# Tuning an antibody against a DUF1876 protein

The target is a DUF1876 domain-containing protein from Pseudonocardiaceae, possibly just one domain of it. Its site spans a helix, neighbouring strands and a loop.

Target: MRLHIDDTAGTVLATATLTDENDESLSASGQFRPADTTTSGSRYELAAARALQRLSDALIIAADRSA

Starting antibody Fv: VH: QVQLVQSGAEVKKPGSSVKVSCKASGGSFRYLYISWVRQAPGQGLEWMGWILPRLGDTNYAQKFQGRVIITADESSNTAYMELNSLKSEDTAVYYCAKLPGIFYYDSSGNNYDNRDIWGQGTMVTVSS VL: DIVLTQTPLSLPVSLGDQASISCRSSQSLDKDDPFYGLHWYLQKPGQSPKLLIYKVSNRASGVPDRFSGSGSGTDFTLKISRVEAEDLGVYFCSQTFGDSPVTFGAGTKLELK

A model of the two together, with the target as the first chain:
Amino acid sequence: MRLHIDDTAGTVLATATLTDENDESLSASGQFRPADTTTSGSRYELAAARALQRLSDALIIAADRSA
Amino acid sequence: QVQLVQSGAEVKKPGSSVKVSCKASGGSFRYLYISWVRQAPGQGLEWMGWILPRLGDTNYAQKFQGRVIITADESSNTAYMELNSLKSEDTAVYYCAKLPGIFYYDSSGNNYDNRDIWGQGTMVTVSS
Amino acid sequence: DIVLTQTPLSLPVSLGDQASISCRSSQSLDKDDPFYGLHWYLQKPGQSPKLLIYKVSNRASGVPDRFSGSGSGTDFTLKISRVEAEDLGVYFCSQTFGDSPVTFGAGTKLELK
């Protein structure tokens, strides 16, 4: 699993990627939102936490996506 | 084939609140980001916020922050939008919708659901 | 919030005409970003909006190939090669970008002359 955080122009965007042995991947994003907490040190952690939560949801959806 | 069915039209007085329901049928909405979008008569579309029912995680448009409360009840497969301190300019049709929103994608570039789903809309009239 | 400016606001046509609707964003948008989307909806009278085009140029299921979307940066366009009666209504552009607020353009009414 790989986590990447990009802080560009005041936007903090985390991307979490899981890659399998066939080089296929699933990625999810998380972002620090304007309504979030005011401490600047927590911005990266919150963005990362959201990305990881969403990656977990995406895996469950993928496992359950049989019609 | 998830469908969204909304509660009926409401007439409200200024200063009161309204709570519109949005029931999913034909499948679970647990993992769908449910948005609320309103449209004043003869006007455009205005996004109010979304909820992820599984977590109760919400995001609100700044214009509605502090006046709107979006909730979900998984046991009844129903989302709710409550708008407080109503004014005449809140007269609108209120839609619940699953929009093409993209928080995840696979290595083929597919996100799992680029389809949209809209409720039929709920007219809320605010008048003295 | 990203502001989307649509032009024209009203587009009178005859059936069979080509129609073109512009959507300009207040910020440059990377159409190749997997978390970004510029979308187009049609709302027919008395109906809910319905997705036509997602992520700039992809037609939603069941949408005829006379509809096409294009653009990059700040400028995006919806084209209808030959307008049919069922195409009349109000067209909205919309943008999505992760957790950022969703925004819509003001709409373009496609109507008969």

All structures and binding effects here are model predictions, untested at the bench. Antibody residues are marked HC (heavy chain) or LC (light chain), numbered sequentially along each; unmarked residues are the target's. Each candidate is built from and compared with the reference, the best design so far.

## Candidate 1

What does HC N59D/Y105L/D106Y do to the starting design?

It is predicted to diminish binding. In the reference, HC Asn59 rests against Arg33, while in CDR-H3, HC Tyr105 pairs backbones with Ser27 and HC Asp106 touches Leu26. The candidate has no reliable pose, so its contacts cannot explain the loss.

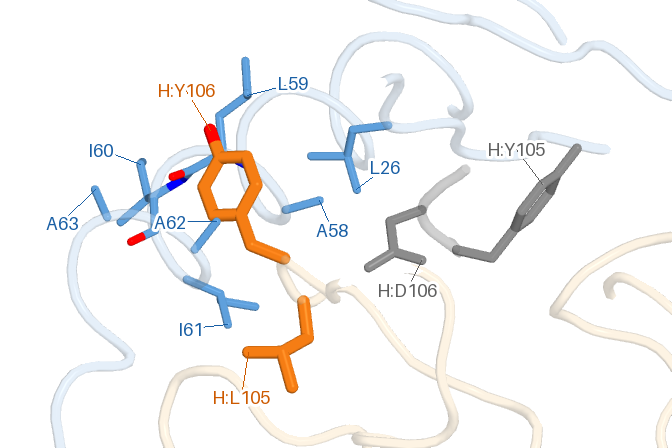
HC Y105L/D106Y overlaid on the reference pose near Leu26 and Ile61, with old side chains gray, new ones orange and target residues blue. Here and below, any dashes link polar atoms that lie close in one sampled model; the discussion ignores those that don't recur across predictions.

## Candidate 2

How does HC Y105R/S107E fare?

Predicted binding is much weaker. HC Tyr105 and HC Ser107 normally hydrogen-bond along the target strand at Ser27 and Ser25. Long, charged replacements may fit this edge poorly, though no dependable pose emerges.

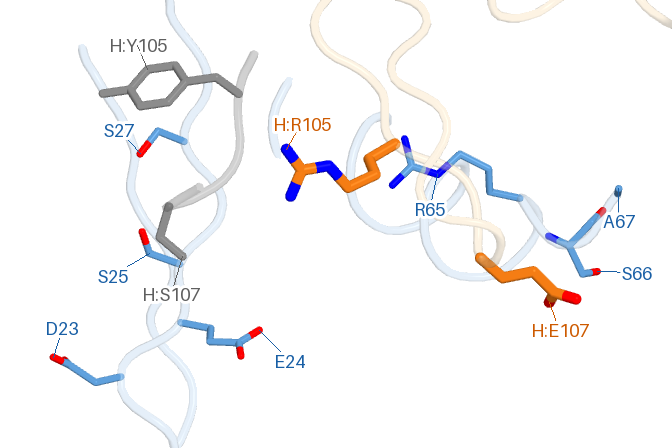
HC Y105R/S107E overlaid on the reference pose near Glu24, Ser25, Ser27 and Arg65.

## Candidate 3

What follows from HC Y105T with LC G98Y?

The pair is predicted to diminish binding sharply, leaving the pose uncertain. Threonine suits strands but lacks the ring that lies against Ser27. LC Gly98 in CDR-L3 only grazes Gln31, and tyrosine could crowd that spot. Either mutation may be responsible.

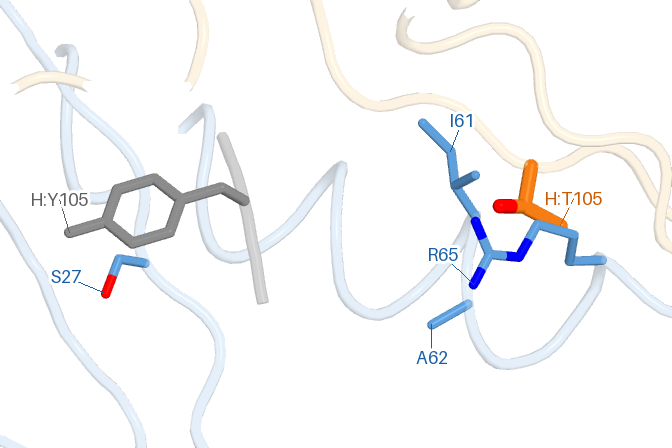
HC Y105T overlaid on the reference pose near Ser27, Ile61 and Arg65.

## Candidate 4

What is the effect of LC F35D/D99E?

Predicted binding weakens, and the model cannot place the antibody with confidence. LC Phe35 in CDR-L1 covers Thr15, Ala28 and Ser29, an uncharged patch where aspartate would probably be costly to bury. LC Asp99 forms salt bridges with Arg33 and Arg54; glutamate keeps the charge but may overreach.

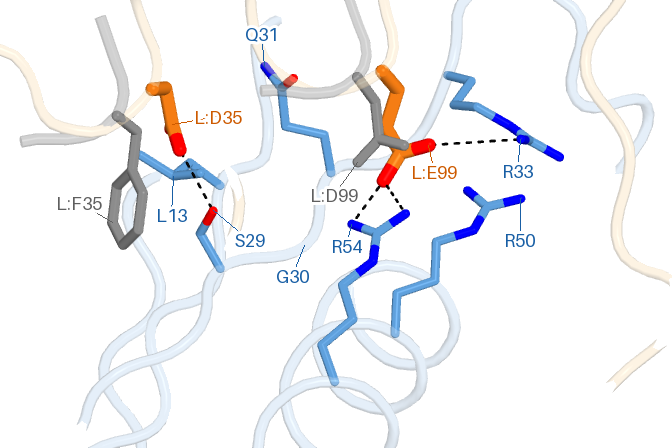
LC F35D/D99E near Ser29, Gln31, Arg33 and Arg54.

## Candidate 5

What happens with HC D57N and LC F35G/F97M?

Binding is predicted to be far weaker, with no settled pose. Asparagine removes the charge that pairs HC Asp57 with Arg33, and glycine strips away the LC Phe35 ring. Both are plausible costs. LC Phe97 only brushes Gln31, so methionine's role is unclear.

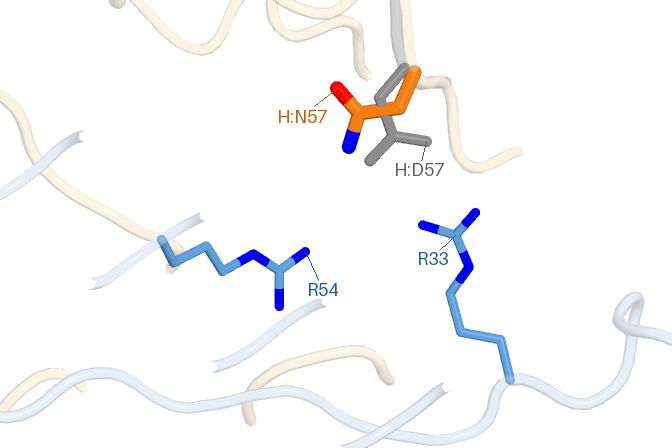
HC D57N overlaid on the reference pose beside Arg33 and Arg54.

## Candidate 6

How do HC W50D and LC F35S perform together?

They are predicted to diminish binding. HC Trp50 in CDR-H2 sits at the fringe of Arg33 and Arg54, where an acid might seem attractive. However, both mutations trade large rings for small polar groups, possibly leaving gaps. The pose is too uncertain to tell.

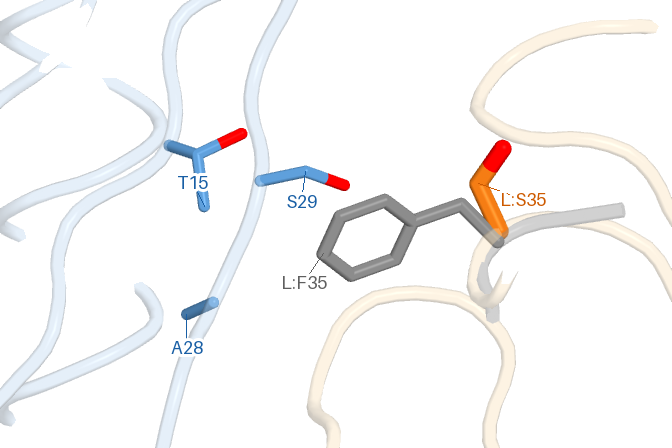
LC F35S beside Thr15, Ala28 and Ser29.

## Candidate 7

What comes of HC Y31W/L55F/Y105E?

Predicted binding falls steeply. HC Tyr31 in CDR-H1 lies against Asp57, Ile60 and Ile61 on the helix, and HC Leu55 skims Gln53. Larger rings might crowd the helix, or glutamate might disturb the packing on Ser27. Without a trustworthy pose, the cause stays open.

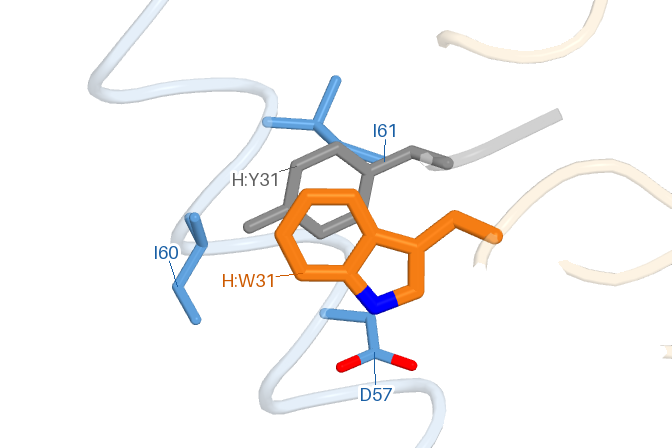
HC Y31W beside Asp57, Ile60 and Ile61.

## Candidate 8

Where does HC L55I/Y112L lead?

It is predicted to boost binding and becomes the reference. HC Tyr112 touched Leu26, Ala62 and Arg65; leucine keeps Leu26 and meets Ala58 instead, perhaps fitting the hydrophobic seam between strand and helix more closely. HC Ile55 still only skims Gln53. The gain comes despite HC Tyr104 leaving Ala28 and HC Ser107 losing a hydrogen bond to Ser25, and neither mutation is isolated.

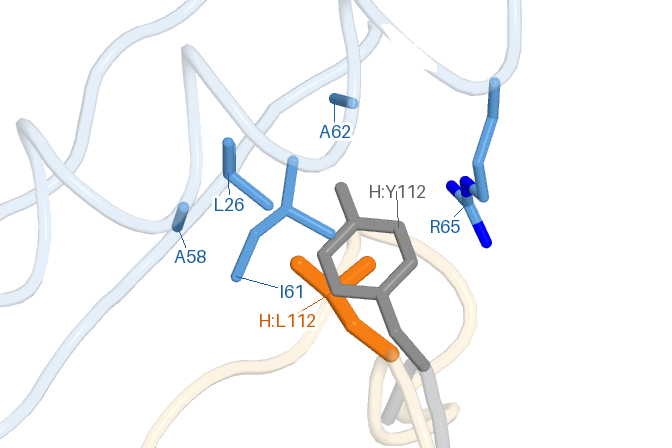
HC Y112L among Leu26, Ala58, Ala62 and Arg65.

## Candidate 9

What does HC I55L/Y105R/S107G do?

Predicted binding is far weaker, and no convincing pose forms. The reversion beside Gln53 is conservative, so the strand-facing mutations are likelier causes. Arginine replaces the ring on Ser27, and glycine may loosen the loop where it pairs with Ser25.

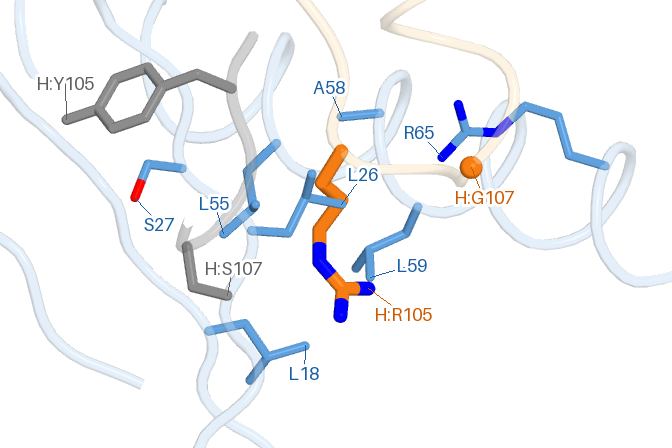
HC Y105R/S107G overlaid on the reference pose near Leu26, Ser27 and Arg65.

## Candidate 10

How does HC Y104H/Y105R/D106S compare?

It is predicted to diminish binding greatly. The strand pairing slips by a residue: HC His104 takes over the Ser27 backbone bond, HC Ser106 pairs with Ser25, and HC Arg105 meets Leu26. The packing of HC Tyr104 on Arg54 and Ala58 disappears, as does that of HC Leu112 on Leu26 and Ala58. New contacts, including a salt bridge from HC Asp57 to Arg54, apparently cannot compensate.

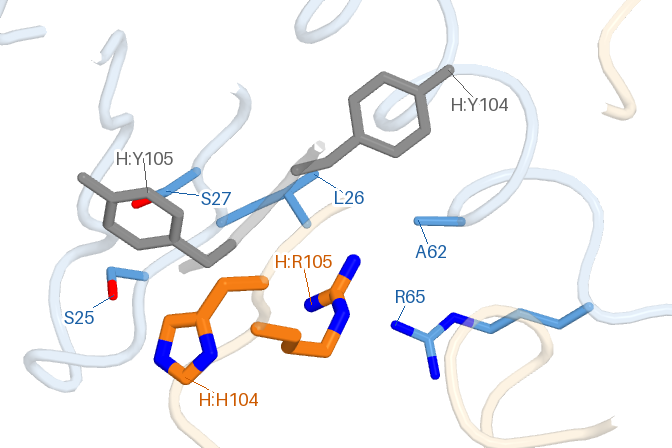
HC Y104H/Y105R near Ser25, Leu26 and Ser27, with the reference overlaid on the candidate's pose.

## Candidate 11

What results from HC L52Y/I102G?

Predicted binding is stronger, and both mutations carry forward. HC Leu52 in CDR-H2 hardly reached Asp57, whereas tyrosine packs against it and adds a hydrogen bond. A hydroxyl suits this acidic helix residue and may explain the gain. HC position 102 has no lasting target contact either way, though glycine could alter the loop's shape.

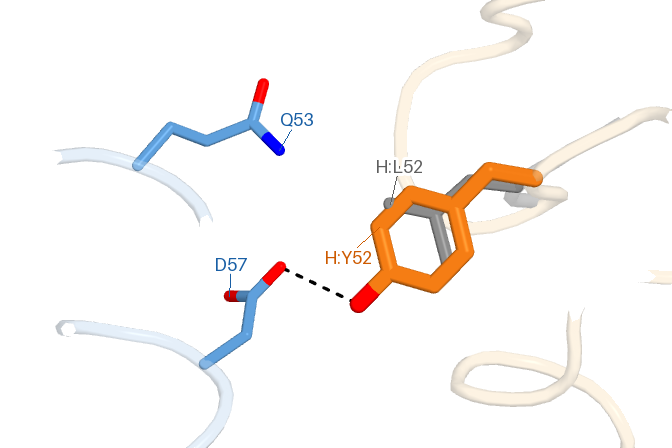
HC L52Y beside Gln53 and Asp57.

## Candidate 12

What is the outcome of HC F103D/Y105I?

Much weaker binding is predicted. HC Phe103 paired backbones with Ser29 and leaned on Arg54; aspartate does neither, despite the arginine's opposite charge. HC Ile105 retains the Ser27 backbone bond but not the packing. LC Asp99 also loosens its hold on Gln31 and Arg33, despite gains elsewhere. The rings may help seat the loop for backbone pairing.

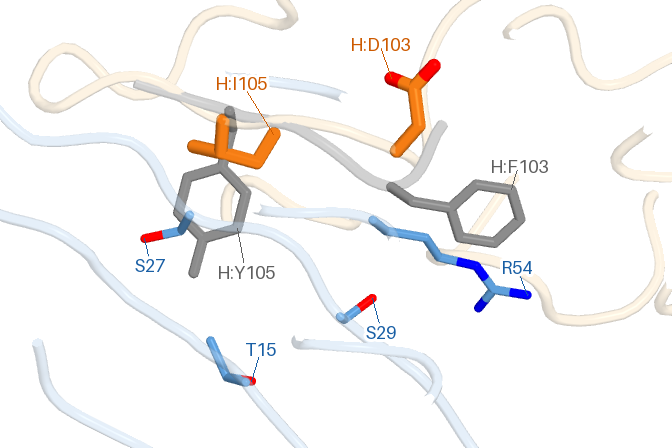
HC F103D/Y105I near Ser27, Ser29 and Arg54.

## Candidate 13

What happens with HC Y104F and LC F35L?

Predicted binding is essentially unchanged, so the reference stays. HC Phe104 keeps Arg54 and Ala58 but gives up tyrosine's contacts with Ala28 and Ile61. LC Leu35 holds Ser29 and adds Leu13. Both sites seem to tolerate these hydrophobic substitutes, although opposing effects could cancel.

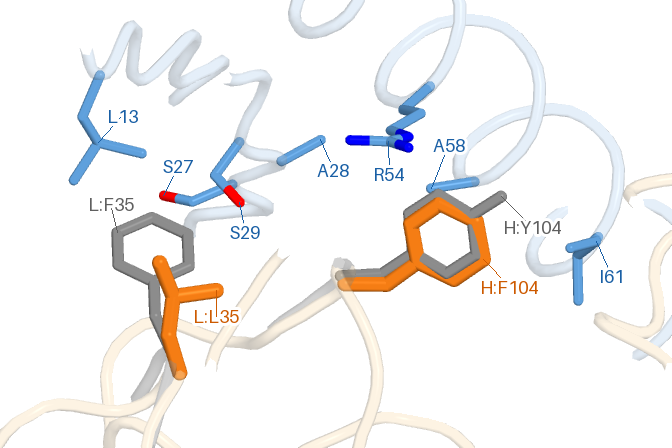
HC Y104F and LC F35L near Leu13, Ser29, Arg54 and Ala58.

## Candidate 14

How does LC L29I/D30L/D33N fare?

It is predicted to boost binding and becomes the reference. None of these CDR-L1 positions had a lasting target contact, and afterwards only LC Asn33 grazes Leu13. Elsewhere, LC Phe35 gains Ser27, HC Trp50 settles against Arg33, and HC Ser107 recovers its lost hydrogen bond to Ser25. The benefit may be indirect, through loop shape or reduced negative charge.

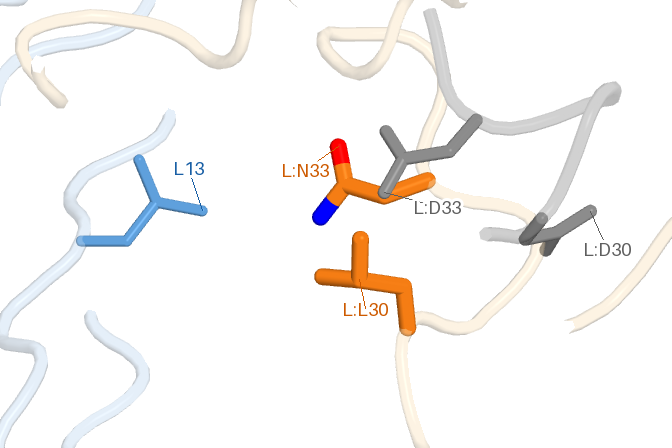
LC D30L/D33N near Leu13.

## Candidate 15

What does HC Y33L/L112F do?

Predicted binding is weaker. Leucine cannot make the hydrogen bond from HC Tyr33 to Arg54, and it loses steady contact altogether. HC Phe112 keeps Leu26 and Ala58 and adds Arg65, while HC Asp57 and HC Tyr104 gain polar contacts with Arg54. The missing tyrosine is the likelier cost, though phenylalanine may contribute.

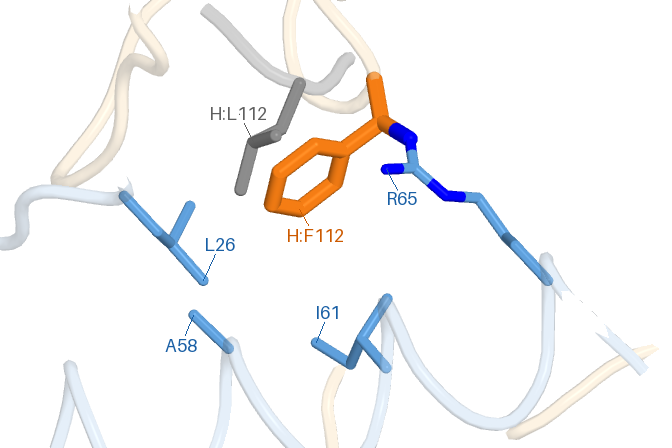
HC L112F among Leu26, Ala58, Ile61 and Arg65.

## What the predictions favor

Candidate 14 is the best overall, combining HC L52Y/L55I/I102G/Y112L with LC L29I/D30L/D33N. Its modelled interface is confident, and its predicted binding is far stronger than the starting design's.

Final design: VH: QVQLVQSGAEVKKPGSSVKVSCKASGGSFRYLYISWVRQAPGQGLEWMGWIYPRIGDTNYAQKFQGRVIITADESSNTAYMELNSLKSEDTAVYYCAKLPGGFYYDSSGNNLDNRDIWGQGTMVTVSS VL: DIVLTQTPLSLPVSLGDQASISCRSSQSILKDNPFYGLHWYLQKPGQSPKLLIYKVSNRASGVPDRFSGSGSGTDFTLKISRVEAEDLGVYFCSQTFGDSPVTFGAGTKLELK

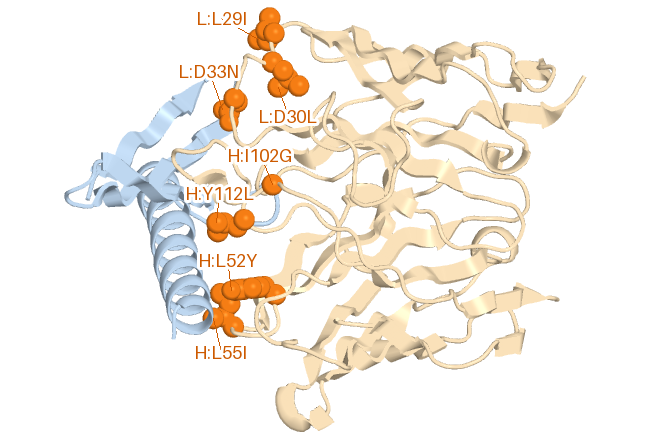
The final complex, with the target pale blue, the antibody pale orange and mutated side chains as orange spheres.

The predictions favor a CDR-H3 that extends the target's sheet, with aromatic HC Phe103, aromatic HC Tyr105 and small HC Ser107 pairing with Ser29, Ser27 and Ser25. Beside it, they favor hydrophobic cover: a ring at HC 104 on Arg54 and Ala58, leucine at HC 112 on Leu26 and Ala58, and phenylalanine or leucine at LC 35 over Ser29.

The target's charges meet complementary partners. HC Asp57 and LC Asp99 engage Arg33, while LC Asp99 and HC Tyr33 hold Arg54. HC Tyr52 and HC Arg54 bind Asp57, with HC Tyr31 packed alongside.

The predictions discourage replacing HC Tyr105, putting charges on the strand-pairing positions, making LC 35 small or polar, and removing the HC Tyr33 hydroxyl. Because mutations always came in groups, each single-position preference remains an inference.